Mutating a helical minibinder against a Shewanella DUF4143 protein

The target is a DUF4143 domain-containing protein from Shewanella, and the sequence here may be just one domain of it. Its site spans two helical stretches, nearby loops and the edge of a strand. All structures were predicted, and every verdict on binding was computed from their interfaces, not measured.

Target sequence: MDKWSFLATVLEDDGRISEAIATGAAWEIWMQVELMIACRRLGWSVARELPYPAPLERKRLDMMFSDGREKVALELKVESAQTSGDALMAKVEDDRHKLALYPQSPGLSRWLLVLGYSWPVRCAMEDLERQQPERVILRIRGGIAAMLWEI

Starting binder, 81 residues: SLAEEEKNLQKAIKVLKKARKQFLKDYRKAKKKSGSGEPSRKDLKKVKKKFYKEFDKAVKRFGLNPGSKYRLIQAADKLTQ

This is the structural model for those sequences.
Amino acid sequence: MDKWSFLATVLEDDGRISEAIATGAAWEIWMQVELMIACRRLGWSVARELPYPAPLERKRLDMMFSDGREKVALELKVESAQTSGDALMAKVEDDRHKLALYPQSPGLSRWLLVLGYSWPVRCAMEDLERQQPERVILRIRGGIAAMLWEI
Amino acid sequence: SLAEEEKNLQKAIKVLKKARKQFLKDYRKAKKKSGSGEPSRKDLKKVKKKFYKEFDKAVKRFGLNPGSKYRLIQAADKLTQ
């Protein structure tokens, strides 16, 4: 499963993402739904809110998707009016630690996807990409930054 | 009111347009310092940090709601491209 193609899919309709941000509302769940729809159009199986494997079954994984051969366990975080700047990046770090607890297995990738738009968040994403270029990729389209962090 | 929100946003944009003058001056200085066609990444980040401090002040000064703040972010990005 190609990380760059996935980011292109995420940002395919950056204008629609901008419209969601401009409402000032929380939009993270909406983005999960949009991603599920996009993945299903590609012929992938997807599920939301799966429990982590035992003994962590009280934790929920935002999304799991598969092309039939490979699987991705995905955690999503978005910048919003409710969570921005340093507060967002702190929650991103929390999500990184959470996703690291998801058991590794053959054919399974663990991806943390972060969407942001403010200058401080874009700077933080650029710094992470520079610090860990083998694990972090970043694409910006229409002022929307998508960072994919392979955990 | 909707009219008051729009008026506040336009006032904030005017403040950023004034701040852009100093941004362009700082940008040109950083460009000359680098000896290339673009400022160094570190210096560009420093120049933009100074501009985005003015952005933060404008958001607070005019009490922009979340949607207007995002529209100001879009304007700020265009002014500093």
């Amino acid at each position: 499963m190609d990380k760059w193609s996935f980011l292109a899919t995420v940002l395919e309709d950056d204008g629609r993402i901008s419209e969601a941000i401009a409402t000032g509302a929380a939009w993270e769940i909406w983005m999960q739904v949009e991603l599920m729809i996009a993945c299903r159009r590609l012929g992938w199986s997807v599920a939301r809110e799966l429990p982590y494997p035992a003994p962590l079954e009280r934790k929920r994984l935002d999304m799991m998707f598969s092309d039939g051969r490979e699987k991705v366990a995905l955690e999503l975080k978005v910048e919003s009016a409710q969570t921005s700047g340093d507060a967002l990046m702190a929650k991103v770090e929390d999500d990184r630690h959470k996703l690291a607890l998801y058991p590794q297995s053959p054919g399974l990738s663990r991806w943390l996807l972060v969407l942001g738009y403010s200058w401080p968040v874009r700077c933080a994403m650029e710094d992470l990409e520079r610090q860990q270029p083998e694990r972090v990729i970043l694409r910006i389209r229409g002022g929307i930054a998508a960072m994919l962090w392979e955990i | 009111s909707l009219a008051e929100e729009e008026k506040n946003l336009q006032k904030a944009i005017k403040v950023l347009k004034k701040a852009r003058k100093q941004f362009l001056k700082d940008y040109r200085k950083a460009k000359k310092k680098s000896g290339s066609g673009e400022p160094s990444r570190k210096d560009l980040k420093k120049v933009k940090k100074k501009f985005y401090k003015e952005f933060d002040k404008a958001v607070k000064r005019f009490g922009l709601n979340p949607g207007s703040k995002y529209r100001l972010i879009q304007a700020a990005d265009k002014l500093t491209q």

On the target, one helical stretch supplied S18, I21 and A22, and the other W119, R122, C123, E126, D127 and R130. G24, A81, Y117, G142 and G143 lay in loops, and I144 in a strand. The binder met this surface with its second and third helices. A script chose the mutations, applying each step to the best design so far.

The first step combined G67→A and Q74→R in binder helix 3. G67 had only grazed the target's A22 and G24, and Q74 its S18. The short version: likely better predicted binding. A67 still just brushed A22, while R74 hydrogen-bonded to S18 and the backbone of G142. Arginine's reach and multiple donors plausibly let it bridge the two, though alanine may also have steadied the helix. Both mutations were carried forward.

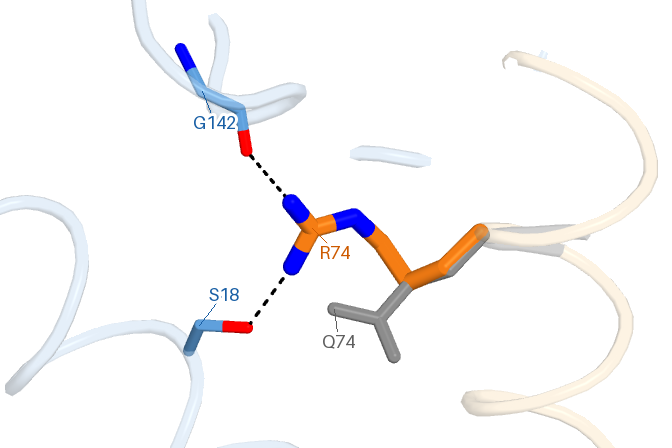
Q74→R with target S18 and G142, showing the old side chain in gray, the new one in orange and target residues in blue. Here and below, any dashes link polar atoms that lie close in one sampled model; the discussion ignores those that don't recur across predictions.

Next came Y52→L in helix 2 with A67→K. Y52 had rested against target W119, and A67 had skimmed A22. Honestly, this mutant looked like a step backward in the prediction. L52 met target P120 instead, and K67 reached T23. Elsewhere, binder F51 and D77 picked up W119, and binder I73 picked up S118. Losing an aromatic partner for the tryptophan may have outweighed those additions, but either mutation could have been responsible.

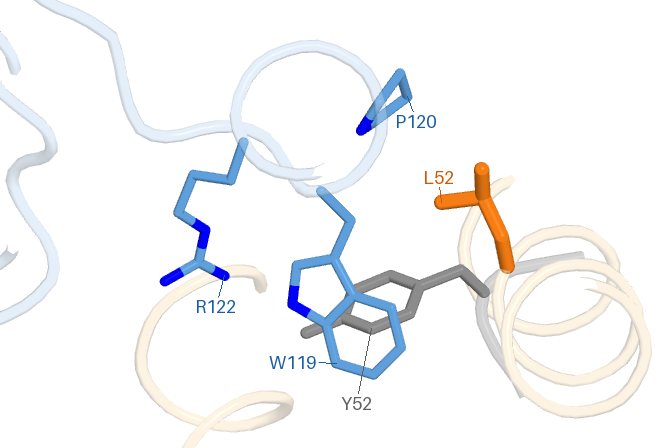
Y52→L with target W119, P120 and R122.

I73→M changed a helix 3 residue that leaned on target Y117. Against the best design so far, it roughly tied on predicted affinity. Methionine kept Y117 and added S118, suggesting that another flexible, greasy side chain could do the same job. Isoleucine stayed.

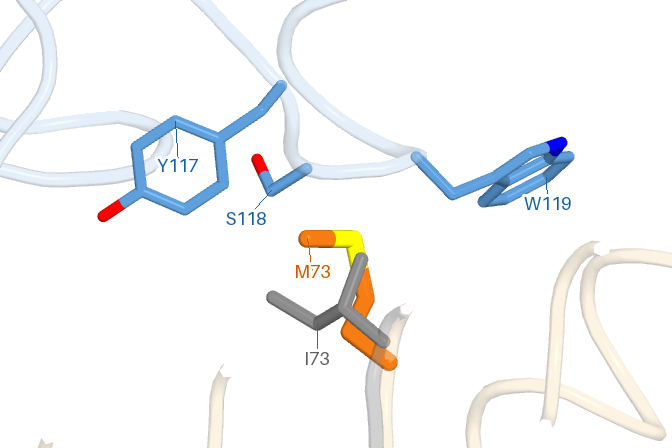
I73→M with target Y117, S118 and W119.

R41→K in helix 2 was then paired with Y70→F in helix 3. R41 had lain against target R130 despite their like charges. Y70 had hydrogen-bonded to S18 and nestled against S18, I21, A22 and Y117. The flag here was a possible large loss of predicted affinity. K41 held no lasting contact. F70 kept S18, I21 and Y117 and gained I144, but lost the hydrogen bond and A22, which binder A67 now pressed against. The missing hydroxyl was a reasonable suspect, although it was never tested alone.

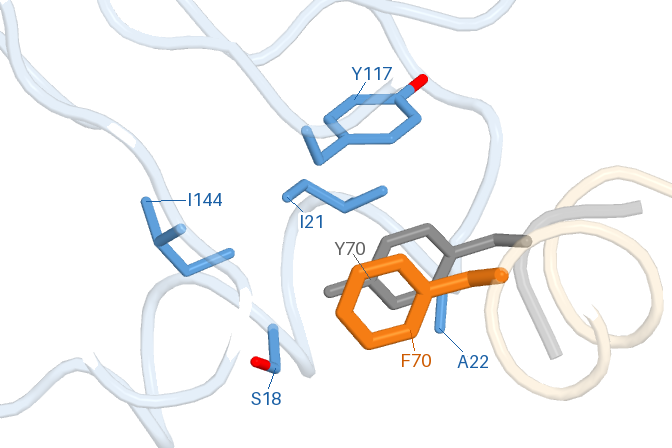
Y70→F with target S18, I21, A22, Y117 and I144.

Another step joined R41→K to I73→E, replacing the residues beside target R130 and Y117, respectively. In short, modelled binding was likely worse. K41 again found no stable partner. E73 left Y117, touching S118 and hydrogen-bonding to the W119 backbone. That bond may not have repaid the cost of putting a charge in a hydrophobic spot, but the lysine clouded the picture.

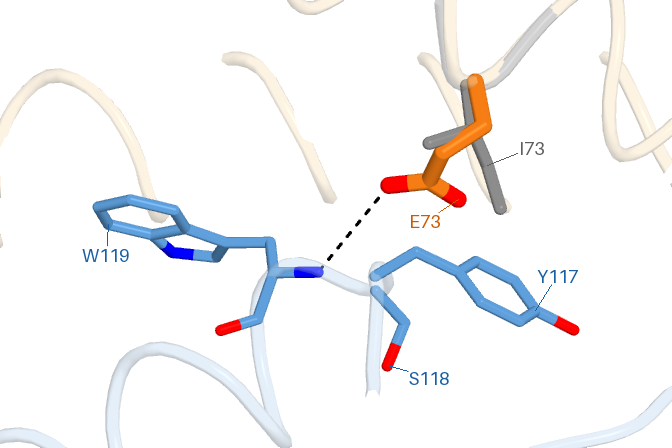
I73→E with target Y117, S118 and W119.

K45→G altered a helix 2 lysine that lay along target C123 and formed a salt bridge with D127. Frankly, the computed result looked like a setback. Glycine lost both interactions and made only glancing contact with W119. The missing charge and packing probably explained it, perhaps along with glycine's tendency to loosen helices.

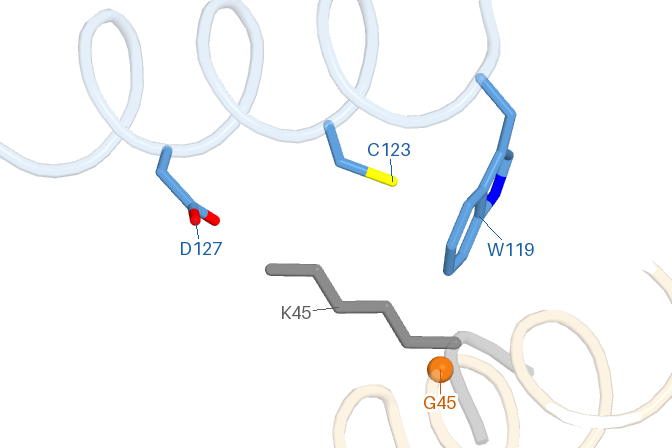
K45→G with target W119, C123 and D127.

R74→F replaced the arginine that hydrogen-bonded to target S18 and the G142 backbone. Compared with the best design so far, it lost heavily on predicted affinity. The binder could not be placed reliably, so there were no new contacts to interpret. A phenyl ring cannot donate those hydrogen bonds and presumably suited this polar spot poorly.

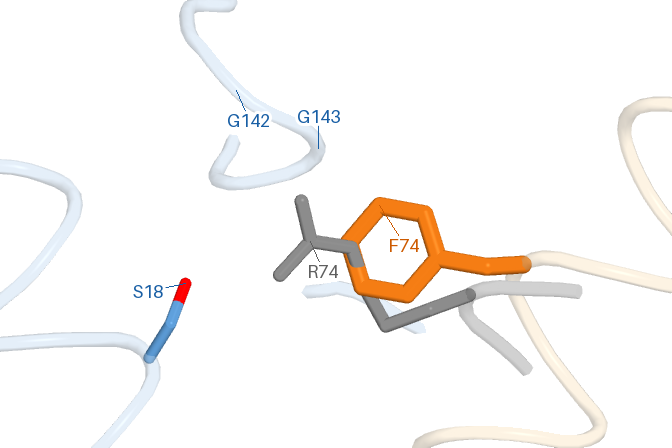
R74→F with target S18, G142 and G143.

R41→Q and R74→S came together, changing the neighbor of target R130 and the link between S18 and G142. The prediction flagged a possible steep drop in affinity. Again, no trustworthy binding arrangement emerged. Serine is polar but probably too short to span that gap, which would fit the phenylalanine result, though Q41 may have contributed.

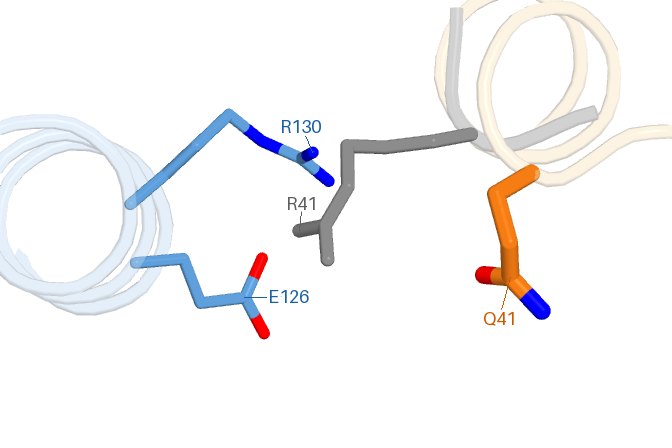
R41→Q with target E126 and R130.

K45→R returned to the lysine touching target C123 and paired with D127. The quick read was likely stronger binding in the model. Arginine retained both interactions, adding a salt bridge to E126 and a hydrogen bond to the C123 backbone. Its broad guanidinium group apparently engaged the neighboring acids together, which lysine had not done. R45 joined A67 and R74 in the best design so far.

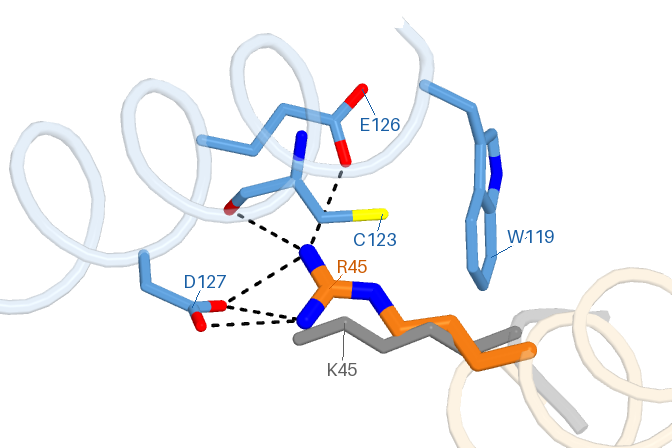
K45→R with target W119, C123, E126 and D127.

The following step combined R20→Q in helix 1 with K48→G in helix 2. R20 had no regular contact with the target, while K48 lay against W119. Honestly, the pair looked like a wash computationally. Q20 stayed out of the interface, and G48 only brushed W119. Binder K49 and Y52, which also flanked that tryptophan, may have been enough. Neither mutation was kept.

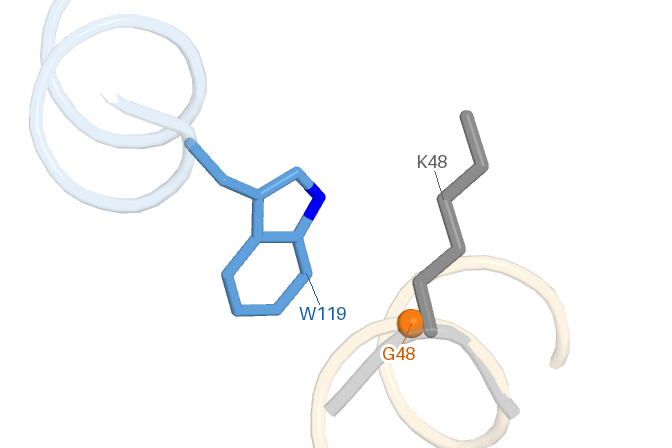
K48→G with target W119.

R41→Q was then tried with K48→F. In this background, R41 formed a salt bridge with target D127 as well as touching R130, and K48 still met W119. Against the best design so far, the variant lost on expected affinity. F48 kept the W119 contact, but Q41 merely skimmed E126 and R130. The vanished salt bridge was a plausible cause, although the phenylalanine could not be cleared.

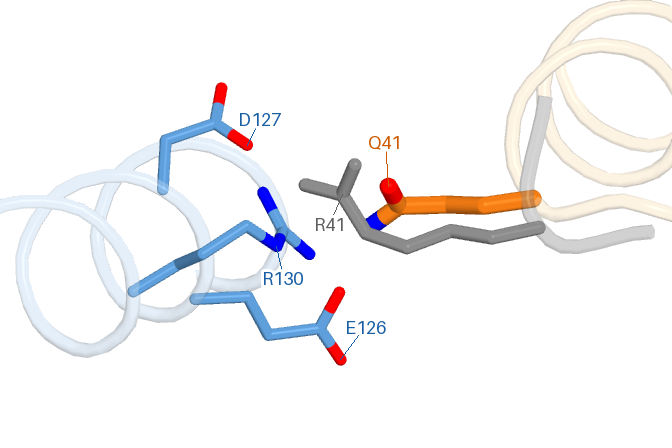
R41→Q with target E126, D127 and R130.

R45→M swapped the arginine that engaged target C123, E126 and D127 for an uncharged chain. It drew a flag for possible affinity loss in the prediction. Methionine still lay against C123 but made neither the salt bridges nor the backbone hydrogen bond. Taken with the glycine and lysine results, this suggested that packing alone fell short and positive charge mattered.

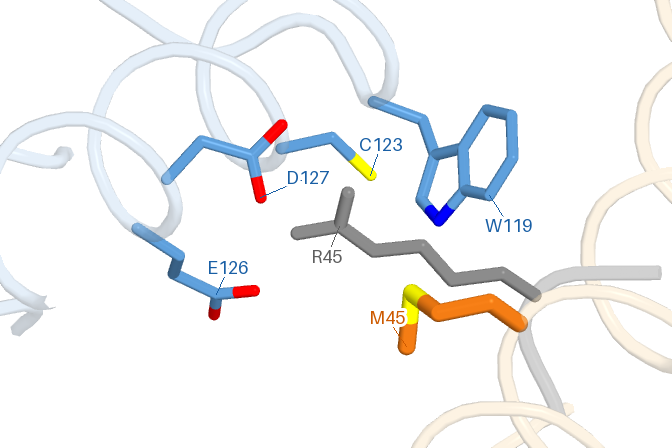
R45→M with target W119, C123, E126 and D127.

K48→G was also run alone, removing the side chain beside target W119. The short version was likely no change in predicted binding. Glycine again made only faint contact with W119. With no second mutation to mask a loss, the lysine looked dispensable, though it stayed in the design.

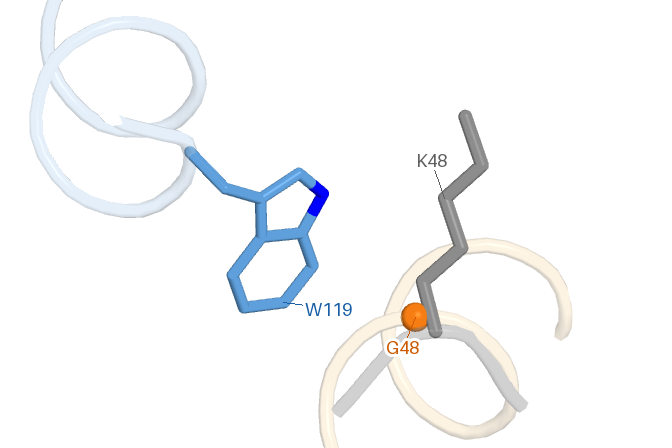
K48→G with target W119.

L24→K changed a helix 1 position that had no persistent target contact. Truthfully, the modelled result looked like a draw. Lysine made no lasting contact either, probably because the position lay away from the interface. Leucine was retained.

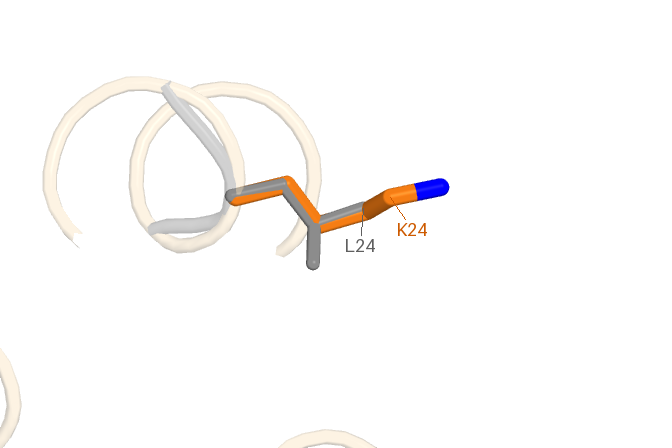
L24→K, with no target residue close enough to be drawn.

A67→W and I73→W went in together, where A67 had brushed target A22 and I73 had leaned on Y117. Set against the best design so far, this variant lost on computed affinity. W67 reached T23, and W73 spread over Y117, S118 and W119. The added contacts did not explain the loss. One or both bulky rings may have disturbed the seating of helix 3.

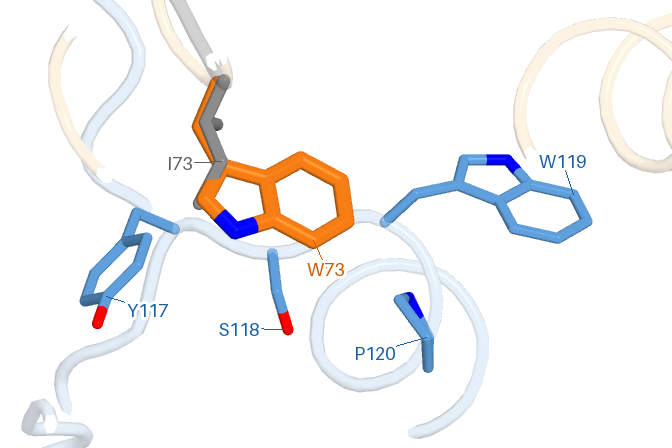
I73→W with target Y117, S118, W119 and P120.

Y52→V replaced the tyrosine resting against target W119. The flag on it was a possible loss of predicted affinity. Valine still touched W119, but presumably offered less surface than an aromatic ring, and its branched shape is less suited to a helix. The earlier leucine variant was consistent with a preference for the ring.

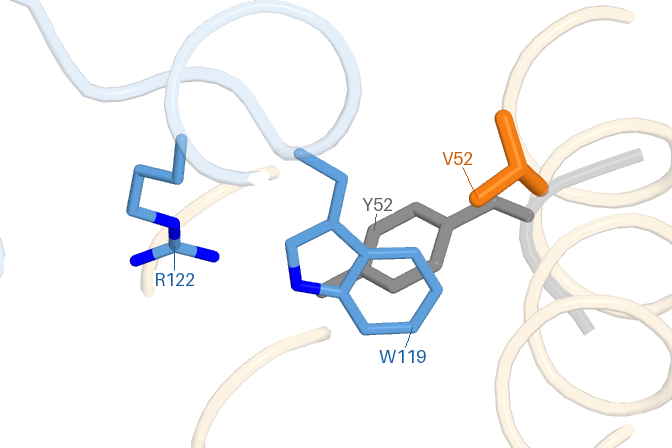
Y52→V with target W119 and R122.

The overall best design carried K45→R, G67→A and Q74→R. It was predicted to bind better than the start, with a confidently modelled interface.

Final sequence: SLAEEEKNLQKAIKVLKKARKQFLKDYRKAKKKSGSGEPSRKDLRKVKKKFYKEFDKAVKRFGLNPASKYRLIRAADKLTQ

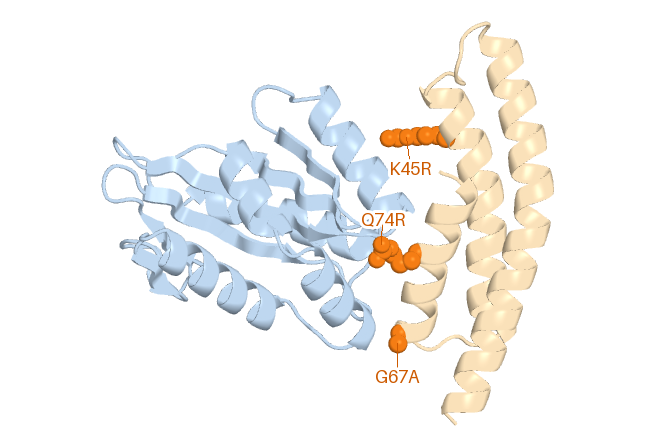
The whole final complex, with the target in pale blue, the binder in pale orange and side chains that differ from the start as orange spheres.

For this target, the predictions favored arginine at binder position 45, facing the acidic E126 and D127, and at 74, reaching S18 and the G142 backbone. They favored tyrosine over valine at 52 against W119, and accepted isoleucine or methionine at 73 against Y117. Binder Y70 and R41 looked worth preserving, although their replacements only came in pairs, as did every change to A67. Binder K49 against W119, P66 against A81 and the salt bridge from D77 to R122 persisted but were never tested. Binder positions 20, 24 and 48 tolerated the changes seen in the tied steps.

The predictions argued against uncharged residues at 45, phenylalanine at 74 and a small aliphatic side chain at 52. Less certainly, they disfavored serine at 74, losing the hydroxyl at 70, an acid at 73 and large side chains at 67 or 73. Extra contact alone was no guide: the favored design combined well-placed charges and hydrogen bonds with packing around the target's Y117 and W119.